# Designing a nanobody against the octanoyltransferase LipM

This site on LipM from *Mariniblastus fucicola* poses a problem of mixed chemistry. Its helices and the adjoining loops and strand display leucines and alanines among polar and charged side chains, so a binder has to cover nonpolar surface without leaving buried polar groups unpaired.

Target sequence: MAIDQAILESTVASGRTTLRFYGWSPATLSLGYFQKVADRQSHSPSESCPIVRRASGGGAIVHDDELTYSLCVATKGSIAKANAGLYDLVHNAILAALSEQGIAAELYEAAPDQEVKASKADPFLCFERRAVGDIILDGAKVGGSAQRRLKNALIQHGSLLLSRSRFAPELPGLKELSGKPIDESRLIESISAKVADAMQVKFVIGELSTDELNRAAEVESERFGSESWLNKK

Starting nanobody sequence: DVQLVESGGGVVQPGGSLRLSCVASGYTGSFDIMGWYRQAPGKEREKVAHINDRGRTYYADSAKGRFTISRDESKNTVYLQMNSLRPEDTAAYYCRAIGSRTLKSYWGQGTLVTVSS

The predicted pose of the binder on its target:
């Protein structure tokens, strides 16, 4: 989270597009911005996970055996159009890349409008929730993303569940649902190439600058790693 | 201006066959995925089959063994051969494609299939 914030701030100045793929060690429970810390007590399988709070909303995520990504871009013109276009762009890249490995995921489509829906409490876990455009395999959510802005920069970040976590045993991943091995390196290469082509950019392998590393450490200590941030809710 | 146009729907008796076609126009590239979805009245839209740009296919369990998807790259066209049709196959059938360069989803307007005695 702190690294993504540092890159987002750097994007405001540079206008550079940055795509990252990463994993989590150790397995970590991330709360959505508005979730209460006490709500974690309703999910005992993740009780031993380190806990953090995201700047984005939504439900809790158990980060374990997943492919996590972040894409930072400078926005031009309409922010609403940029948000919608980027969501579909990345999720369709993921669908196409999965199809190359024989995995037939789909994007979630809402049911036709029905009579007034009663308000219901959302499940604690983000991956037990549904939003239009979520990545679905055999009726289970295996991928989702969230967006956040800073000035003229946009970050989209998300998770693709590779396999079931022992800390969220109710959530199957691609391995359980497809019965197929996943070549993660090929997946990253395919998604990167598709996103680059669609955005008309050329990705090169890069590293965080010293300024970005220092800024990430500051943001970690002052925000995401602080008890006051975690306990805001 | 990309359009997907379905055709080949109609009314058939149980055990009958139909062949659906979907032609893409206004797109000057290939599609990474082309596929068929269906929606029965009061139900959510569901995937029936898809085929990717390398010819790899997927079928929903309800379609396996009865339906065959194929594509003609030279015409940007996808087909769904539906055999041994059952009343529960009655639905509006929608074509979907993901553009290789755009990474956008494109949807057709649908063609109605009715299976009844």
């Amino acid at each position: 989270m702190a690294i993504d914030q540092a890159i987002l701030e750097s994007t405001v100045a540079s206008g550079r597009t940055t795509l990252r793929f990463y994993g989590w060690s150790p397995a970590t429970l991330s709360l959505g911005y508005f979730q209460k810390v006490a709500d974690r007590q309703s999910h005992s399988p993740s009780e031993s996970c380190p806990i953090v709070r995201r700047a984005s909303g939504g439900g809790a995520i158990v980060h374990d055996d997943e492919l996590t990504y972040s894409l930072c871009v400078a926005t031009k013109g309409s922010i609403a159009k940029a948000n919608a276009g980027l969501y579909d762009l990345v999720h369709n890249a993921i669908l196409a890349a999965l199809s190359e490995q024989g995995i037939a995921a789909e994007l979630y489509e809402a049911a036709p409008d029905q009579e007034v829906k009663a308000s219901k409490a959302d499940p604690f876990l983000c991956f037990e929730r549904r939003a239009v455009g979520d990545i679905i395999l055999d009726g289970a959510k295996v991928g989702g993303s969230a967006q956040r802005r800073l000035k003229n920069a946009l970050i989209q970040h998300g998770s693709l569940l590779l396999s079931r976590s022992r800390f969220a045993p109710e959530l199957p991943g691609l391995k359980e649902l497809s019965g197929k091995p996943i070549d993660e390196s090929r997946l990253i290469e395919s998604i990167s190439a598709k996103v680059a082509d669609a955005m008309q950019v050329k990705f090169v392998i890069g590293e965080l600058s010293t300024d970005e590393l220092n800024r990430a450490a500051e943001v970690e200590s002052e925000r995401f790693g602080s008890e006051s941030w975690l306990n805001k809710k | 201006d990309v359009q997907l146009v379905e055709s080949g729907g109609g009314v058939v008796q149980p055990g009958g066959s139909l062949r659906l076609s979907c032609v893409a126009s206004g797109y000057t590239g290939s599609f990474d995925i082309m596929g068929w979805y269906r929606q029965a009245p009061g139900k959510e839209r569901e995937k029936v089959a898809h085929i990717n740009d390398r010819g790899r296919t997927y079928y929903a369990d309800s379609a396996k063994g009865r339906f065959t998807i194929s594509r003609d790259e030279s015409k940007n066209t996808v087909y769904l051969q539906m055999n041994s049709l059952r009343p529960e196959d009655t639905a509006a059938y929608y074509c979907r494609a993901i553009g290789s360069r755009t990474l956008k989803s494109y949807w057709g307007q649908g063609t109605l299939v009715t299976v009844s005695s």

Every structure and outcome here is a prediction model's presumably reasonable guess, and none has been measured. Each round applies one or more swaps to the incumbent, the best nanobody so far.

## Round 1: Ser105→Ala

Ser105→Ala, in CDR3, is predicted to destabilize the complex. The serine hydrogen-bonds to target Asn92, whereas the alanine variant cannot be placed reliably. A methyl group probably offers too little packing to make up for the lost hydroxyl. The starting design remains the incumbent.

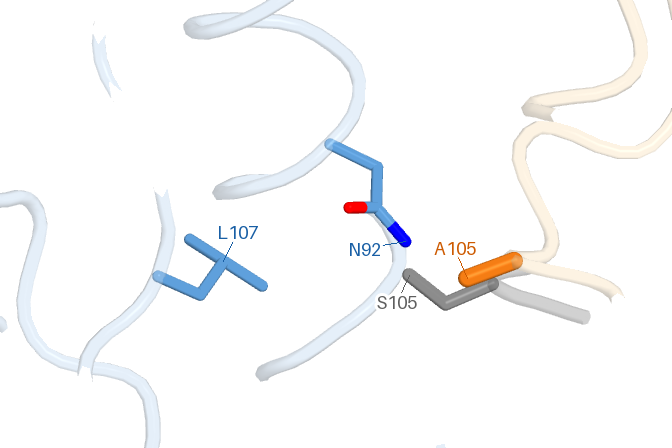
Ser105→Ala beside target Asn92 and Leu107, with the old side chain in gray, the new one in orange and target residues in blue. In every panel, a dashed line is a polar contact in that particular model; only those that persist from model to model count as bonds in the text.

## Round 2: Arg56→Tyr

Arg56→Tyr, in CDR2, leaves predicted binding essentially unchanged. Arginine rests against target Gly102, while tyrosine only grazes target Ser99 and Glu100. The ring seems to gain about as little as it gives up, and the swap is not kept.

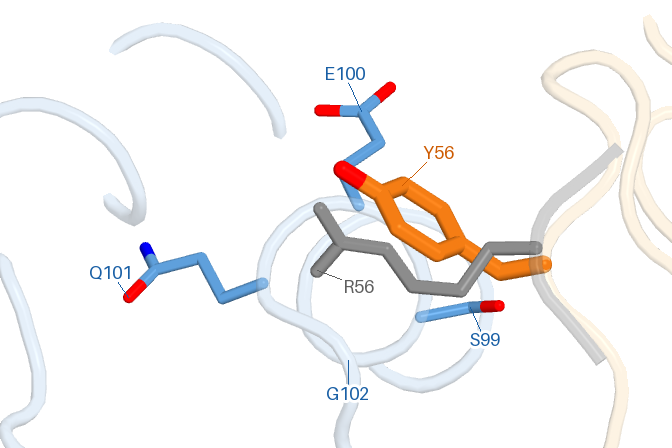
Arg56→Tyr near target Ser99, Glu100, Gln101 and Gly102.

## Round 3: Asn52→Ser

The CDR2 swap Asn52→Ser is predicted to diminish binding. Asparagine hydrogen-bonds to both the backbone and the side chain of target Ser99, and with serine the model finds no convincing arrangement. The shorter side chain probably cannot reproduce the amide's reach, so the binder keeps Asn52.

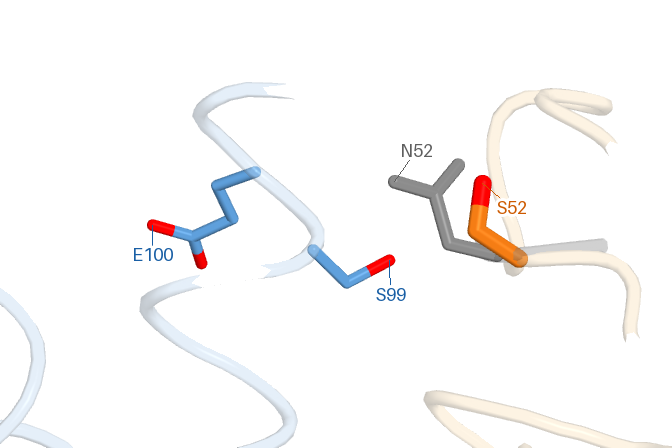
Asn52→Ser beside target Ser99 and Glu100.

## Round 4: Ile98→Leu + Ser105→Leu

Together, the CDR3 swaps Ile98→Leu + Ser105→Leu are predicted to stabilize the complex. Binder residue 98 stays against target Asn92 but leaves target Leu95, and residue 105 trades its hydrogen bond to that asparagine for packing.

Framework contacts shift too. Target Glu106 gains a hydrogen bond and packing from binder Tyr37, plus a salt bridge from binder Lys47, which releases the backbone of target Ala105. Binder Ile33 and Trp107 lose contact with target Leu95 and Glu109, respectively. The benefit may come from leucine packing or from this wider adjustment, and neither swap can take sole credit. Both carry forward.

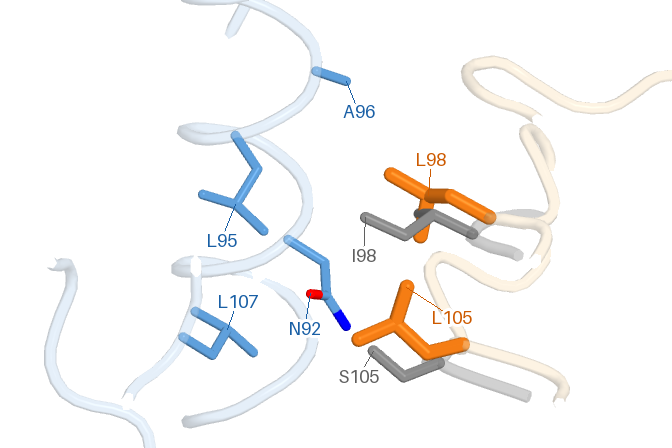
Ile98→Leu + Ser105→Leu with target Asn92, Leu95, Ala96 and Leu107.

## Round 5: Asp32→Tyr

Asp32→Tyr, in CDR1, is predicted to boost binding. Aspartate touches target Ala96 and forms a salt bridge with target Lys194, while tyrosine packs against both. An exposed salt bridge competes with water, so a ring covering the alanine and the lysine's hydrocarbon stem may be worth more. Tyr32 joins the incumbent.

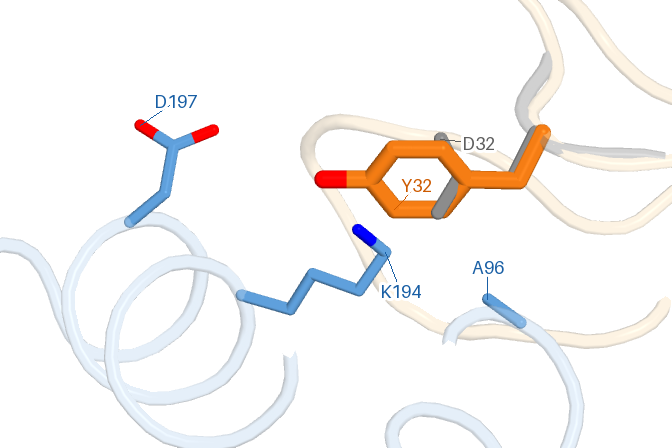
Asp32→Tyr near target Ala96, Lys194 and Asp197.

## Round 6: Asn52→Ser

On the updated incumbent, Asn52→Ser is again predicted to destabilize the complex. Asparagine's hydrogen bond to the backbone of target Ser99 gives way to a faint touch. Binder Arg56 also moves toward target Glu100 and away from target Gly102 and Lys180. This supports the idea that serine is too short here, and Asn52 stays.

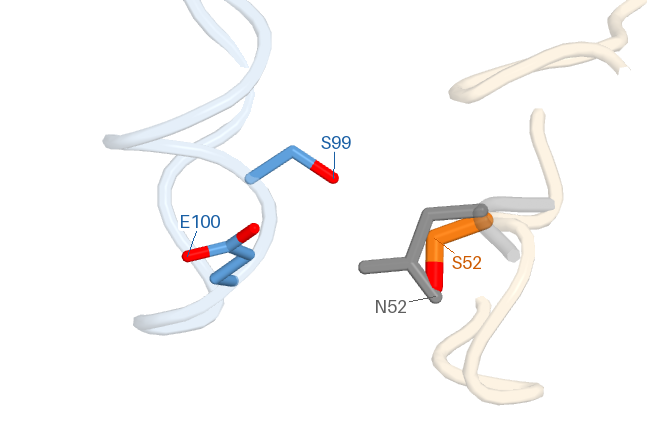
Asn52→Ser with target Ser99 and Glu100.

## Round 7: Leu105→Val

Predicted binding diminishes with Leu105→Val in CDR3. Leucine lies against target Asn92, which valine scarcely reaches. The binder also loses the salt bridge from its Arg96 to target Glu106 and the packing of its Leu103 against target Lys194. Like alanine, valine seems too short to pack well and has no hydroxyl to offer instead. Leu105 is retained.

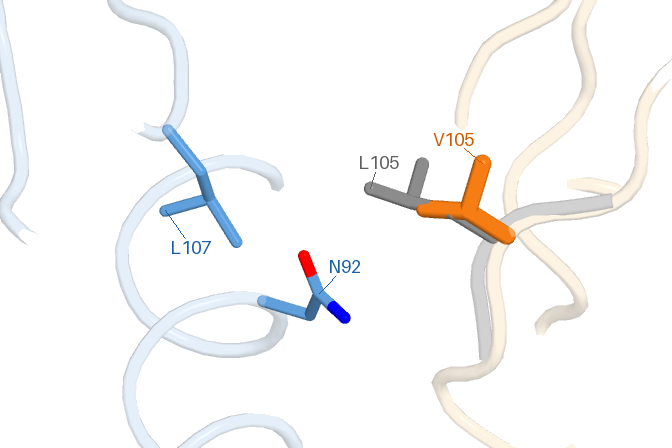
Leu105→Val beside target Asn92 and Leu107.

## Round 8: Tyr32→Arg + Tyr58→Val

Tyr32→Arg + Tyr58→Val is predicted to destabilize the complex severely. In the incumbent, CDR1's Tyr32 covers target Ala96 and Lys194, and CDR2's Tyr58 covers target Ala104. The variant has no dependable placement. Arginine may be repelled by the lysine, and valine may fall short of target Ala104, but these effects cannot be separated. Both tyrosines stay.

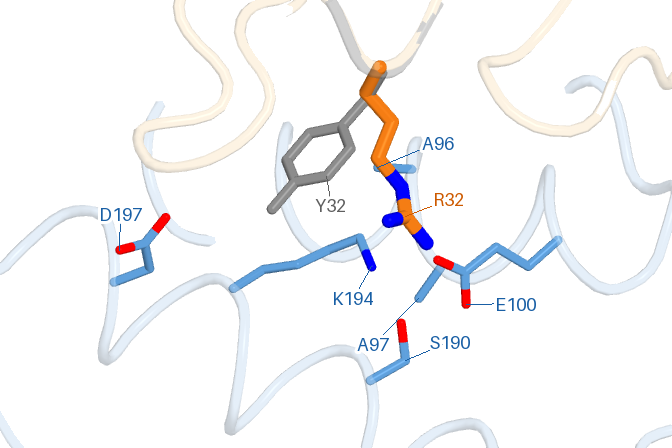
Tyr32→Arg, laid onto the incumbent's pose, among target Ala96, Glu100, Lys194 and Asp197.

## Round 9: Ile33→Ser + Lys104→Tyr

The pair Ile33→Ser + Lys104→Tyr is predicted to diminish binding sharply. Beforehand, CDR1's Ile33 sits against target Ser99 and CDR3's Lys104 merely brushes target Asn92. Afterward, the binding geometry is uncertain. Lost isoleucine packing is a plausible cause, though the bulky tyrosine could also disturb CDR3. Neither swap is kept.

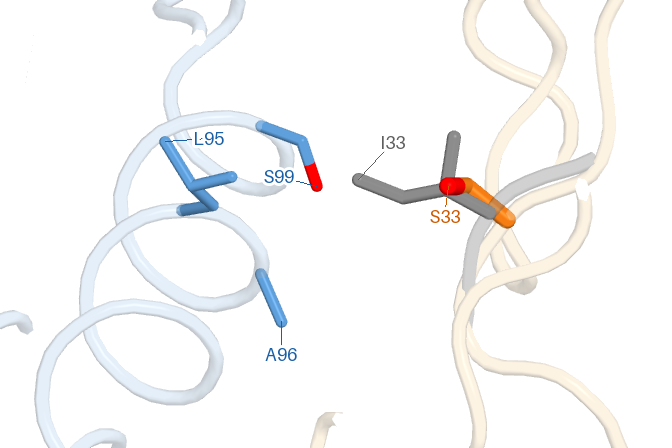
Ile33→Ser, superimposed on the incumbent's pose, with target Leu95, Ala96 and Ser99.

## Round 10: Arg56→Gln

Arg56→Gln, in CDR2, is predicted to boost binding greatly. In the incumbent, arginine hydrogen-bonds to the backbone of target Gln101 and contacts target Gly102, but lies near the like-charged target Lys180. Glutamine instead packs against target Glu100 and hydrogen-bonds to its backbone.

Relief of repulsion may help. Yet tyrosine also removes the charge and brings no gain in the starting design, so the amide's fit probably matters as well. Gln56 carries forward.

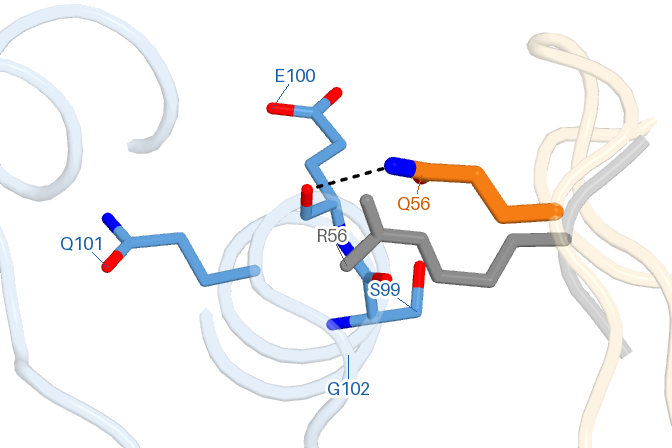
Arg56→Gln near target Ser99, Glu100, Gln101 and Gly102.

## Round 11: Leu103→Pro + Leu105→Ile

Leu103→Pro + Leu105→Ile, both in CDR3, is predicted to destabilize the complex greatly. Binder Leu103 nestles among target Leu89, Asn92, Ala93, Lys194 and Ala198. Its backbone hydrogen-bonds to that asparagine, which binder Leu105 also touches. The variant yields no trustworthy arrangement. Proline restricts the backbone and lacks an amide hydrogen, so it may distort the loop, while β-branched isoleucine may fit poorly too. Both leucines remain.

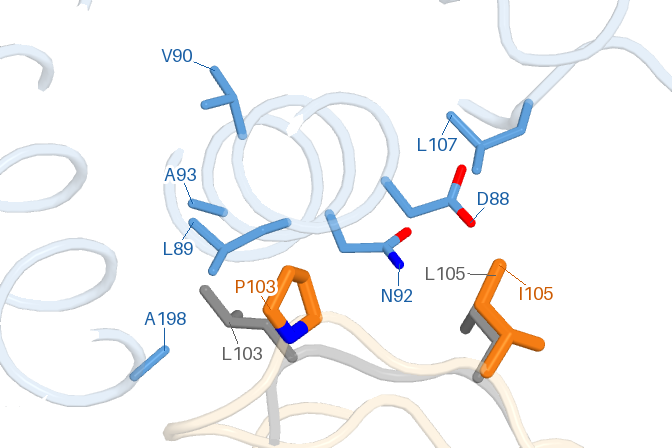
Leu103→Pro + Leu105→Ile, laid onto the incumbent's pose, with target Leu89, Asn92, Ala93, Leu107 and Ala198.

## Round 12: Arg54→Glu + Leu103→Phe

With Arg54→Glu + Leu103→Phe, predicted binding diminishes steeply. CDR2's Arg54 packs against target Glu100 and forms a salt bridge with it, despite the nearby target Arg186, while CDR3's Leu103 sits between target helices. The model cannot settle on a position for the variant. Glutamate could repel target Glu100, phenylalanine could be too bulky for the leucine's niche, or both. The incumbent stands.

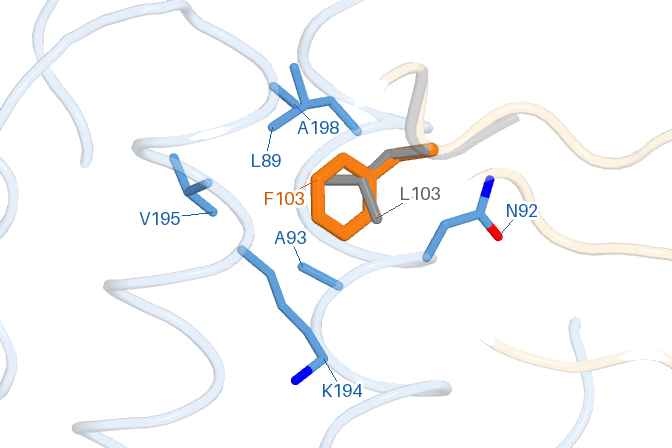
Leu103→Phe, superimposed on the incumbent's pose, among target Leu89, Asn92, Ala93, Lys194, Val195 and Ala198.

## Round 13: Ser100→Phe + Leu103→Met

The CDR3 swaps Ser100→Phe + Leu103→Met are predicted to destabilize the complex substantially. Phenylalanine, like serine, only skims target Asp197. Methionine preserves leucine's backbone hydrogen bond and most of its packing but misses target Ala198, and binder Arg45 loses its salt bridge to target Glu109. These modest changes do not fully explain so large a drop. Both swaps are discarded.

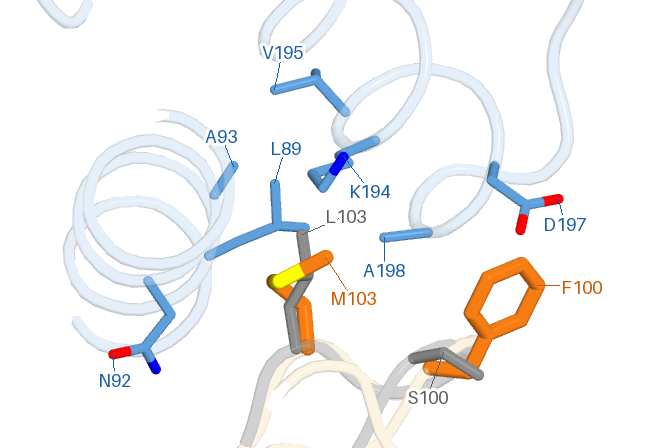
Ser100→Phe + Leu103→Met with target Leu89, Asn92, Ala93, Lys194, Asp197 and Ala198.

## Round 14: Tyr58→Lys + Lys104→Arg

Tyr58→Lys + Lys104→Arg is predicted to diminish binding. In CDR2, the new lysine still touches target Ala104, and it also packs against target Gly102 and hydrogen-bonds to its backbone, but it brings positive charge near target Lys180. In CDR3, residue 104 hardly meets target Asn92 either way. Binder Gln56 loses its hold on target Glu100, and binder Arg45 its salt bridge to target Glu109. Repulsion and these losses may outweigh the new bond, and the incumbent is unchanged.

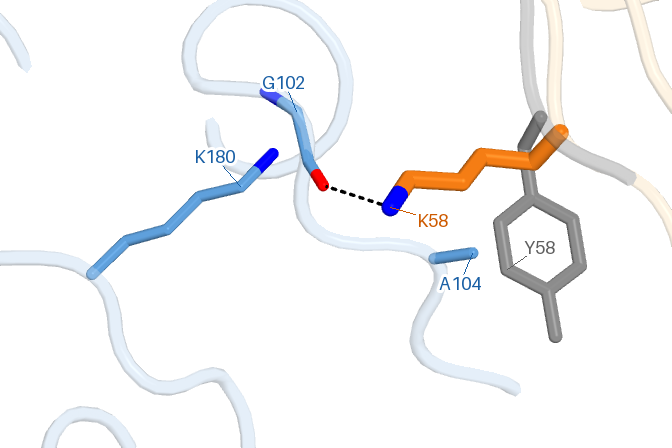
Tyr58→Lys beside target Gly102, Ala104 and Lys180.

## The resulting design

The best design is the incumbent from round 10, carrying Asp32→Tyr + Arg56→Gln + Ile98→Leu + Ser105→Leu. It is predicted to form a far more stable complex than the starting nanobody.

Final sequence: DVQLVESGGGVVQPGGSLRLSCVASGYTGSFYIMGWYRQAPGKEREKVAHINDRGQTYYADSAKGRFTISRDESKNTVYLQMNSLRPEDTAAYYCRALGSRTLKLYWGQGTLVTVSS

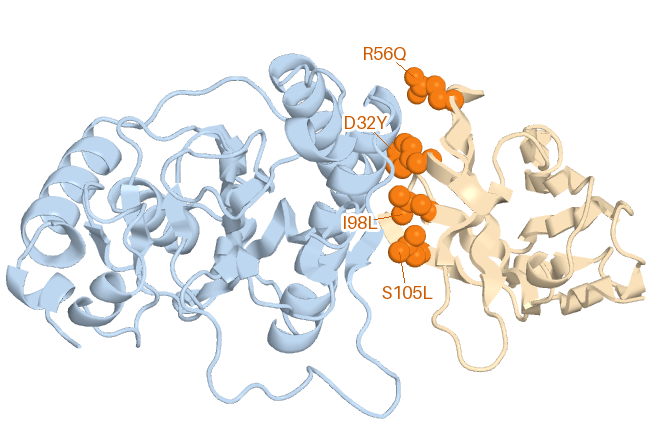
The whole final complex, with the target in pale blue, the binder in pale orange and side chains that differ from the start as orange spheres.

## What this target wants from a binder

The predictions favor leucines at binder positions 98, 103 and 105, gathered around target Asn92, with Leu103 reaching between the helices. They also favor tyrosine at 32, covering target Ala96 and Lys194, and neutral amides at 52 and 56 that bond to the backbone of target Ser99 and Glu100. Complementary charges surround these contacts: binder Arg54 meets target Glu100, binder Lys47 and Arg96 meet target Glu106, and binder Arg45 meets target Glu109.

The clearest things to avoid are serine at binder position 52 and small nonpolar side chains at 105. Positive charge near target Lys180 also looks unfavorable. The predictions support keeping binder Ile33, Arg54, Tyr58 and Leu103, though each is replaced only alongside another swap, so their individual importance remains an inference.